# Mutating a nanobody against a Paenibacillus MAGE domain-containing protein

The target is a MAGE domain-containing protein from Paenibacillus, possibly just one domain of it. The site is mostly helical and mixes charged and hydrophobic side chains.

Target sequence: MEQEPTSEPSARLAGAAAGESAFRVPGTLGLQDQALIKEFILLPILLTVLERNRIKIESSTMKLKAAYLEMLDKVMKTVHTDLTAVRRQLRRRGVQVYLETKDEEGIRHLYVYQGYSDRVFLRWVFVEAELRIRFAAYFGYEIH

Starting nanobody: EVQLVESGGGLVQAGGSLRLSCVASGITISSNYMAWYRQPPGNERDWVATIGVSGTIYADSVKGRFTVSRDNAKNTLYLQMNSLEPEDTATYYCWDAENDIWGQGTLVTVSS

The predicted pose of the binder on its target:
């Protein structure tokens, strides 16, 4: 049986496995990478949802309209900051994520990690639930 | 084929101005959520400014100096950069959030 090849993404056999995290399972993502990929997918969607709401507020006759727009713009800046950080972390961890398709059922991405690839499919009902959680967090309130 | 192509980068003295363009082909960007990013040499890509249908948002480091705009007839996004500083030296990219598409970038070098 041949020795492990040289660098990262394949099942390189390190002679010294320290703890339980030394093994790589093909196609398996760690929990942190799964969370980062989820944010990578969801934060751009949140931004487009907030922009559509911004359009509706801008065209309305609601009182304190400028205050609502200022609040929304501040939140969107924070989301951009977080999205930038998510992209940086995925790059540093060697995870690449690509949009493949959107349809009436959901959104599909391809990810590439350590030479392996697989797909993540998020149904729109899941996306909506996750966006609601993030919306509450960004706007500073709790969901009951 | 879908592409975003940036142009207008170059060498400019501190205090000067440049206007960057991002021309879209294969898609229409007139109602898309679009952004400019920049990557300084040896550093990570950072958000600069965003334009939606109705509004614009700027990173604090560029507010008051940079203006993002869009010409729907030309399917083109612009970044007007004024009062340039050496810290603005970077490769500038446009991003279409709707389609997750990036341009290849245009280099801006601001000399002291």

None of these binders has been made or assayed; all structures and outcomes are computed. Numbering runs sequentially along each chain and follows no antibody scheme.

The starting nanobody meets the target with its framework and all three binding loops, CDR1 to CDR3. Each mutant is built from and compared with the reference, meaning the best design so far.

## Y33Q+T50M

If Y33Q+T50M is the only difference from the starting design, does binding stay the same?

No, it is predicted to fall sharply. In the reference, CDR1 Tyr33 rests against target Leu47, Glu51, Met76 and His80, and both it and CDR2 Thr50 hydrogen-bond to that histidine. The mutant has no reliable pose. Losing the ring and both hydroxyls plausibly undoes this patch, though neither mutation can be singled out.

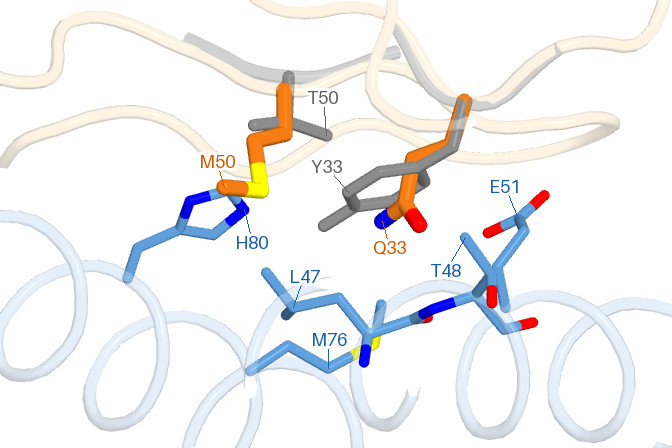
Y33Q+T50M overlaid on the reference pose near target Glu51 and His80, with old side chains gray, new ones orange and target residues blue. In every panel, a dashed line is a polar contact in that particular model; the text counts only contacts that most of the models share.

## S54L+A97R

How does S54L+A97R compare with the reference in affinity?

It falls far short in the prediction. CDR2 Ser54 hydrogen-bonds to target Arg54 and lies against target Ile55 and Glu58, while CDR3 Ala97 grazes target Thr48. The mutant cannot be placed with confidence. Leucine lacks serine's hydroxyl, and either larger side chain may crowd the helix.

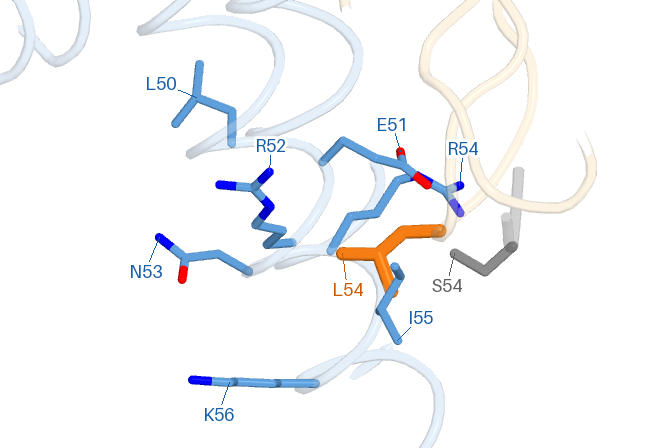
S54L overlaid on the reference pose beside target Arg54 and Ile55.

## W95D

What does W95D do to affinity?

It greatly lowers predicted affinity. CDR3 Trp95 sits against target Pro44 and Arg87, and no dependable pose emerges without it. Aspartate could in principle pair with arginine, but charge apparently cannot replace the broad surface of the ring.

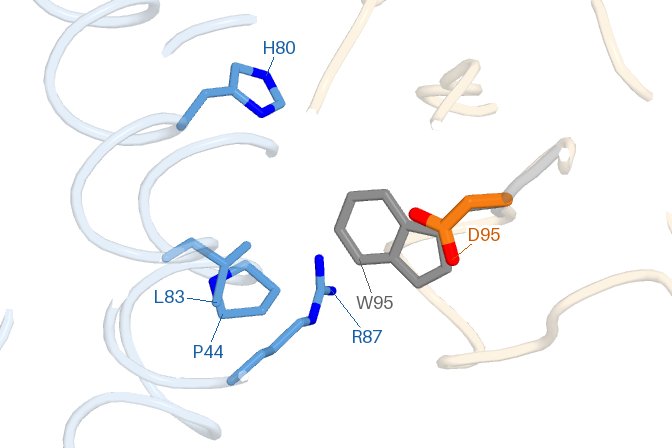
W95D superposed on the reference pose near target Pro44 and Arg87.

## D100Y

With D100Y as the sole change, is binding unaltered?

No, it is expected to weaken greatly. CDR3 Asp100 only brushes target Phe40 and Leu99. Tyrosine might seem suited to these hydrophobic neighbors, yet the mutant's placement is uncertain. Such faint contacts do not explain the loss.

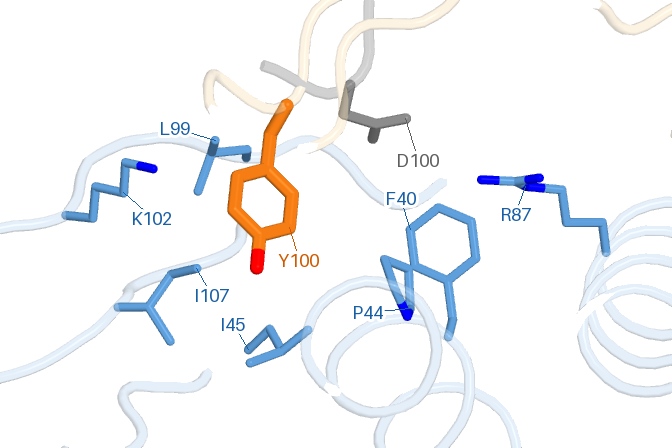
D100Y with target Phe40, Leu99 and Lys102.

## T56R

Where does T56R stand against the reference?

It far outperforms it in the prediction and becomes the new reference. Neither threonine nor arginine at this CDR2 position keeps a steady contact with the target, so contacts leave the gain unexplained. An effect on loop shape or overall charge is possible.

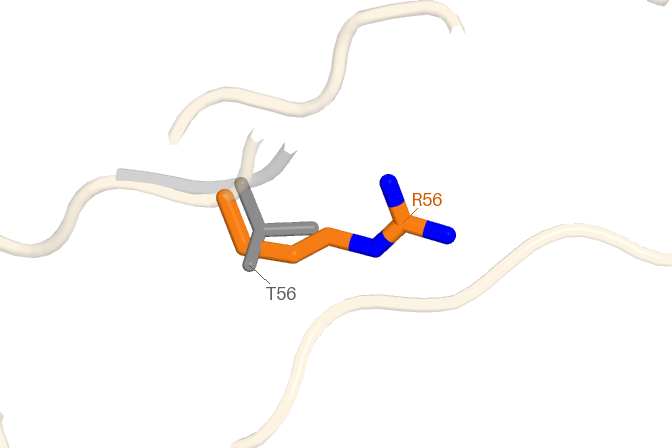
T56R, with no target residue near enough to draw.

## E98K+D100T

What happens to affinity with E98K+D100T?

Computed affinity drops steeply. CDR3 Glu98 forms a salt bridge with target Arg52 and a backbone hydrogen bond with target Lys102, while binder Asp100 now leans on target Leu99. The mutant finds no convincing pose. A lysine between positive target residues may be repelled, although D100T could also contribute.

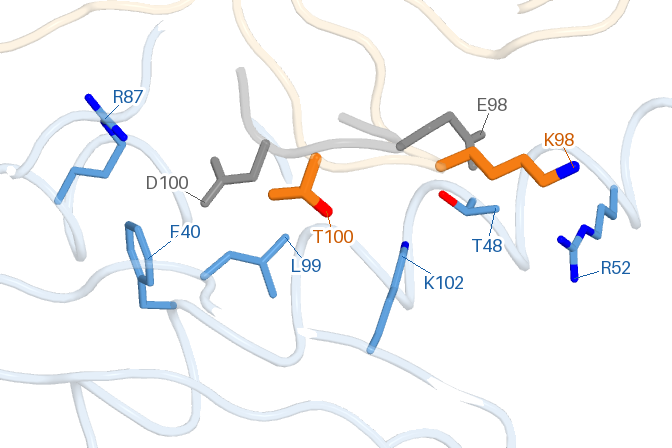
E98K+D100T with target Arg52, Leu99 and Lys102.

## W95Y+N99L

Does binding hold steady if only W95Y+N99L is introduced?

No, modelled binding is much weaker, and the pose is unresolved. In the reference, CDR3 Trp95 contacts target Pro44 and Arg87, and binder Asn99 skims target Leu99. Tyrosine's smaller ring may not cover what tryptophan does, but the accompanying leucine prevents a firm conclusion.

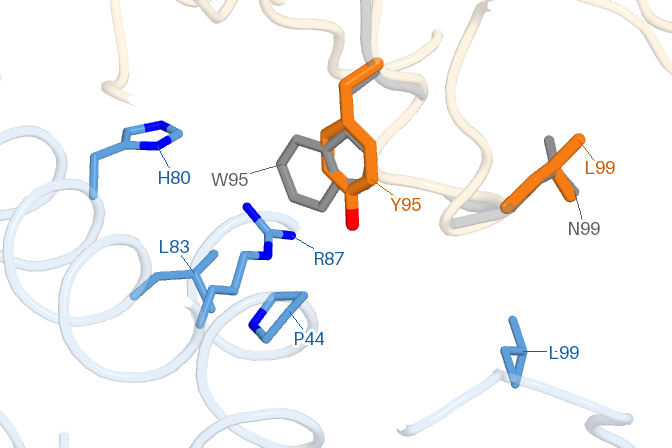
W95Y+N99L overlaid on the reference pose near target Pro44, Arg87 and Leu99.

## N32R+I57L

How does N32R+I57L measure up to the reference?

It is predicted to bind better, and both mutations are carried forward with T56R. CDR1 position 32 has no lasting target contact before or after. CDR2 Ile57 lies against target Asp73, Met76 and Lys77; leucine keeps the first two. Binder Glu98 also loses its salt bridge to target Arg52. Leucine may fit the methionine better, but the contacts show no clear source for the gain.

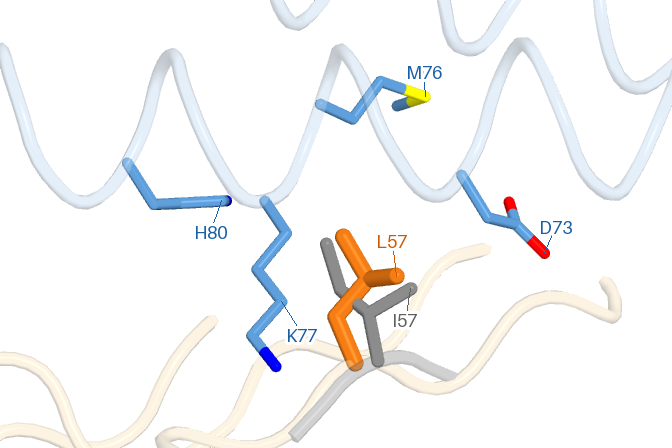
I57L with target Asp73, Met76 and Lys77.

## Y33W+G55P

What effect does Y33W+G55P have on affinity?

It lowers expected affinity severely and leaves no trustworthy pose. Binder Tyr33 fits among target Leu47, Glu51 and Met76 and hydrogen-bonds to target His80, while CDR2 Gly55 just reaches target Arg54. Tryptophan is bulkier and lacks the hydroxyl, and proline restricts a backbone that glycine leaves flexible. Either could be responsible.

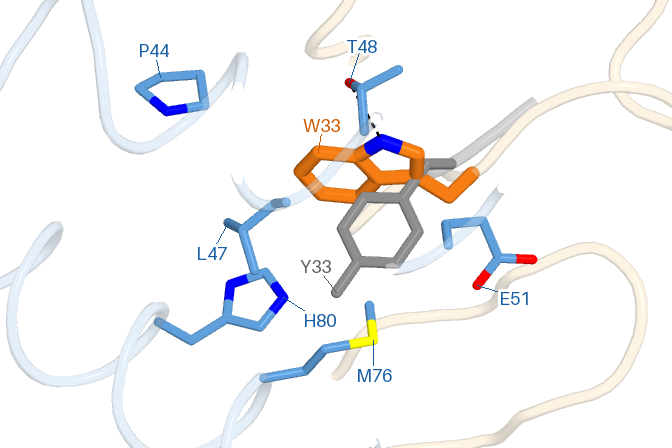
Y33W with target Leu47, Glu51, Met76 and His80.

## E98D

If E98D is the only change, does binding remain the same?

No, it is predicted to decrease greatly. Binder Asp98 keeps the backbone hydrogen bond that glutamate makes with target Lys102 and adds a hydrogen bond to target Thr48. The contacts do not account for the loss. Since the charge is unchanged, side-chain length or loop geometry may matter.

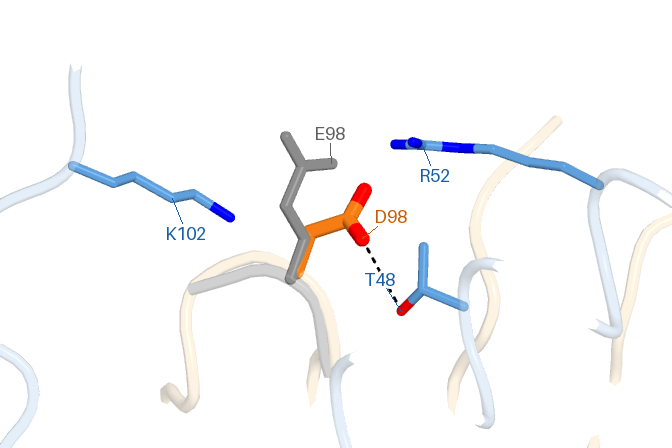
E98D with target Thr48, Arg52 and Lys102.

## W95R+A97F

How does W95R+A97F fare beside the reference?

It trails far behind in computed affinity, with no settled pose. Binder Trp95 covers target Pro44, Leu83 and Arg87, and binder Ala97 lightly touches target Pro44 and Thr48. Arginine would bring a positive charge near target Arg87, and phenylalanine may be too large for alanine's space.

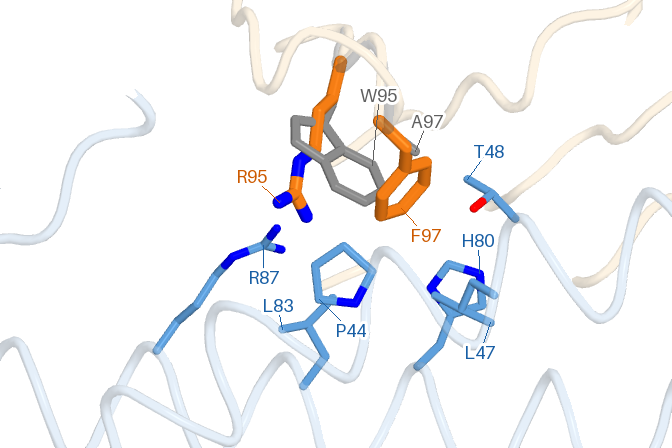
W95R+A97F superposed on the reference pose near target Pro44, Thr48 and Arg87.

## S54Y+Y58L

What does S54Y+Y58L do to binding?

It weakens predicted binding drastically. Binder Ser54 hydrogen-bonds to target Arg54 and Glu58, whereas CDR2 Tyr58 scarcely meets target Lys77. The mutant cannot be reliably positioned. As with S54L, a bulky replacement for serine is a reasonable suspect, though neither mutation is tried alone.

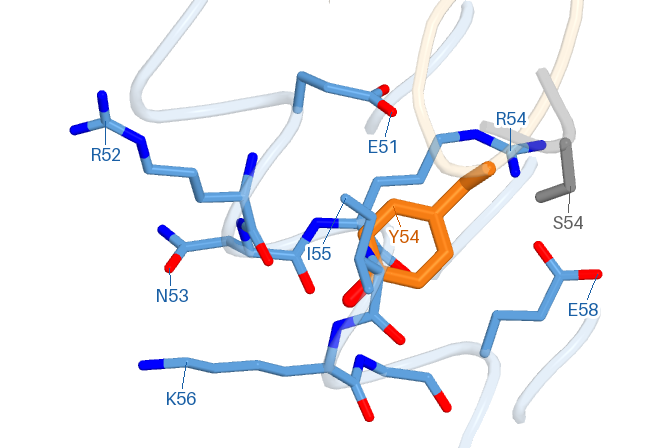
S54Y overlaid on the reference pose beside target Arg54, Ile55 and Glu58.

## G55S+A97N

Is binding the same when G55S+A97N is the only difference?

No, it is predicted to increase, and this mutant becomes the reference. The binder's glycine and alanine make only glancing contacts. In their place, CDR2 Ser55 forms both backbone and side-chain hydrogen bonds with target Glu51. CDR3 Asn97 rests on target Pro44 and hydrogen-bonds to its backbone and to target Thr48.

Backbone hydrogen bonds also appear between binder Ser54 and target Glu51 and Arg54, and between framework Arg45 and target Arg88, while binder Trp95 comes away from target Pro44. Compact polar groups seem to reach partners on the helix without crowding it, but the credit belongs to the pair.

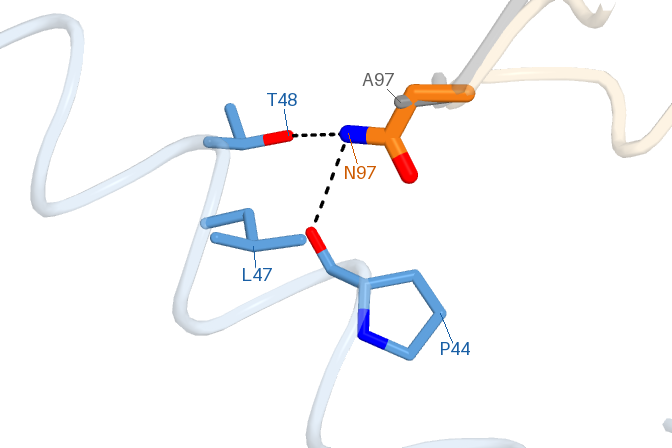
A97N with target Pro44, Leu47 and Thr48.

## S55R

How does S55R compare with the reference?

It falls far short in modelled affinity. Binder Arg55 gives up serine's hydrogen bonds to target Glu51. It gains a salt bridge with target Asp73 but presses against the like-charged target Arg54.

Binder Ser54 and Arg45 also lose their backbone bonds to target Glu51 and Arg88, respectively, and framework Glu44 shifts its salt bridge from target Arg92 to Arg91. The new pairing apparently cannot repay the repulsion and lost hydrogen bonds.

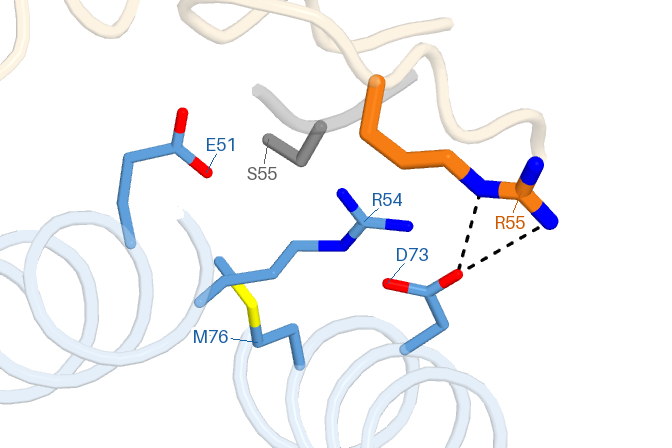
S55R with target Glu51, Arg54 and Asp73.

## G52K+E98D

What becomes of affinity with G52K+E98D?

It is expected to drop heavily. CDR2 Gly52 hardly contacts target Glu51. Lysine reaches target Met76 and forms salt bridges with target Glu51 and Asp73, but sits near the positive target Arg54. Binder Asp98 keeps the backbone bond to target Lys102.

Framework Arg45 and Asp46 lose their bonds to target Arg88, and binder Thr50 no longer lies against target His80. E98D alone is very costly in an earlier reference, so the lysine's own effect is unknown.

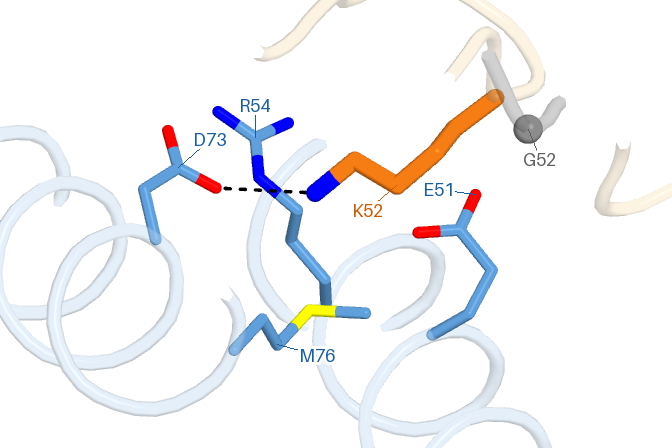
G52K with target Glu51, Arg54, Asp73 and Met76.

## S55Y+N97S

Does S55Y+N97S leave binding as it is?

No, computed binding is far weaker, and no clear pose remains. In the reference, binder Ser55 bonds to target Glu51, and binder Asn97 to target Pro44 and Thr48. Tyrosine may be too bulky for the first role and serine too short for the second.

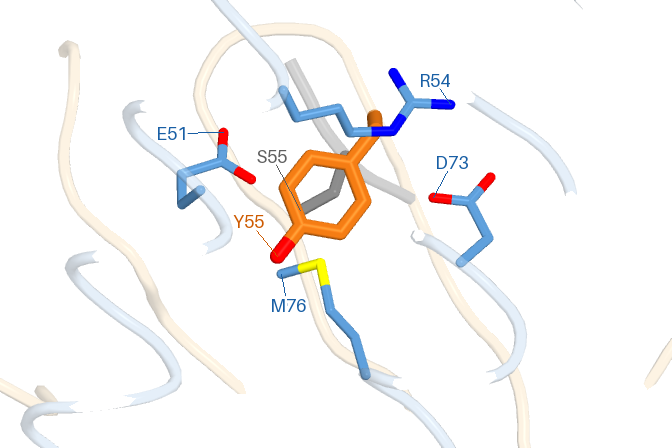
S55Y superposed on the reference pose near target Glu51, Arg54 and Asp73.

## T50V+S55G

Where does T50V+S55G stand in affinity?

It is predicted to lie far below the reference, and its placement is doubtful. Binder Thr50 touches and hydrogen-bonds to target His80; valine has a similar shape but no hydroxyl. Glycine removes the binder Ser55 hydroxyl that engages target Glu51. Earlier references tolerate that glycine, which casts suspicion on T50V without isolating it.

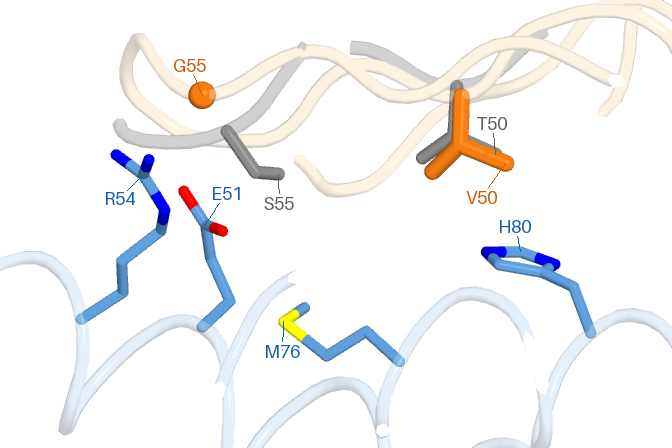
T50V+S55G overlaid on the reference pose near target Glu51 and His80.

## N99K

What does N99K do to affinity?

It leaves predicted affinity about unchanged, so the reference stays. Asparagine and lysine at this CDR3 position both merely graze target Leu99, suggesting that neither side chain contributes much.

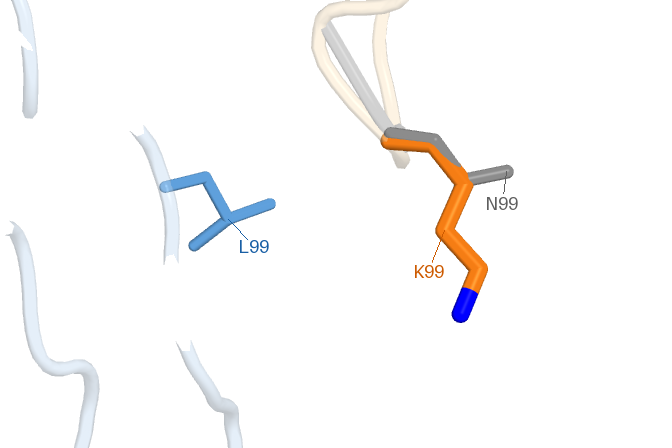
N99K beside target Leu99.

## The design with N32R+G55S+T56R+I57L+A97N

This is the best design overall. It is predicted to bind far better than the starting nanobody, and its interface is modelled with confidence.

Final sequence: EVQLVESGGGLVQAGGSLRLSCVASGITISSRYMAWYRQPPGNERDWVATIGVSSRLYADSVKGRFTVSRDNAKNTLYLQMNSLEPEDTATYYCWDNENDIWGQGTLVTVSS

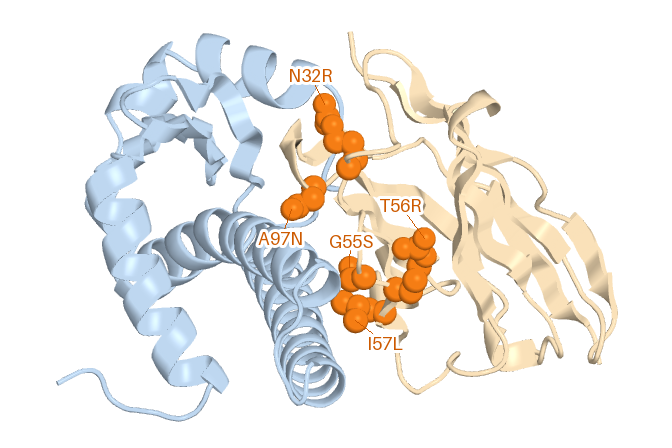
The final complex, with the target pale blue, the binder pale orange and side chains that differ from the start as orange spheres.

## What does this target want from a binder?

The predictions favor aromatic anchors surrounded by compact hydrogen-bonding groups. Binder Tyr33 and Thr50 engage target His80, binder Trp95 lies against target Arg87, and binder Leu57 offers a hydrophobic side chain to target Met76. Along the target helix from Pro44 to Glu58, the favored binder residues are serines at 54 and 55 and asparagine at 97. The framework adds acidic partners, Glu44, Asp46 and Asp60, for target Arg92, Arg88 and Lys77, though no mutant probes them.

The predictions also favor binder Arg56, Glu98 and Asp100, for reasons the contacts do not reveal, while binder position 99 accepts lysine. They argue against replacing binder Trp95 or shortening binder Glu98. Mostly on the evidence of paired mutations, they also disfavor altering binder Tyr33 or Thr50, or putting bulky side chains at binder positions 54, 55 and 97. Long positive side chains beside target Arg54 look best avoided, even when they gain a salt bridge.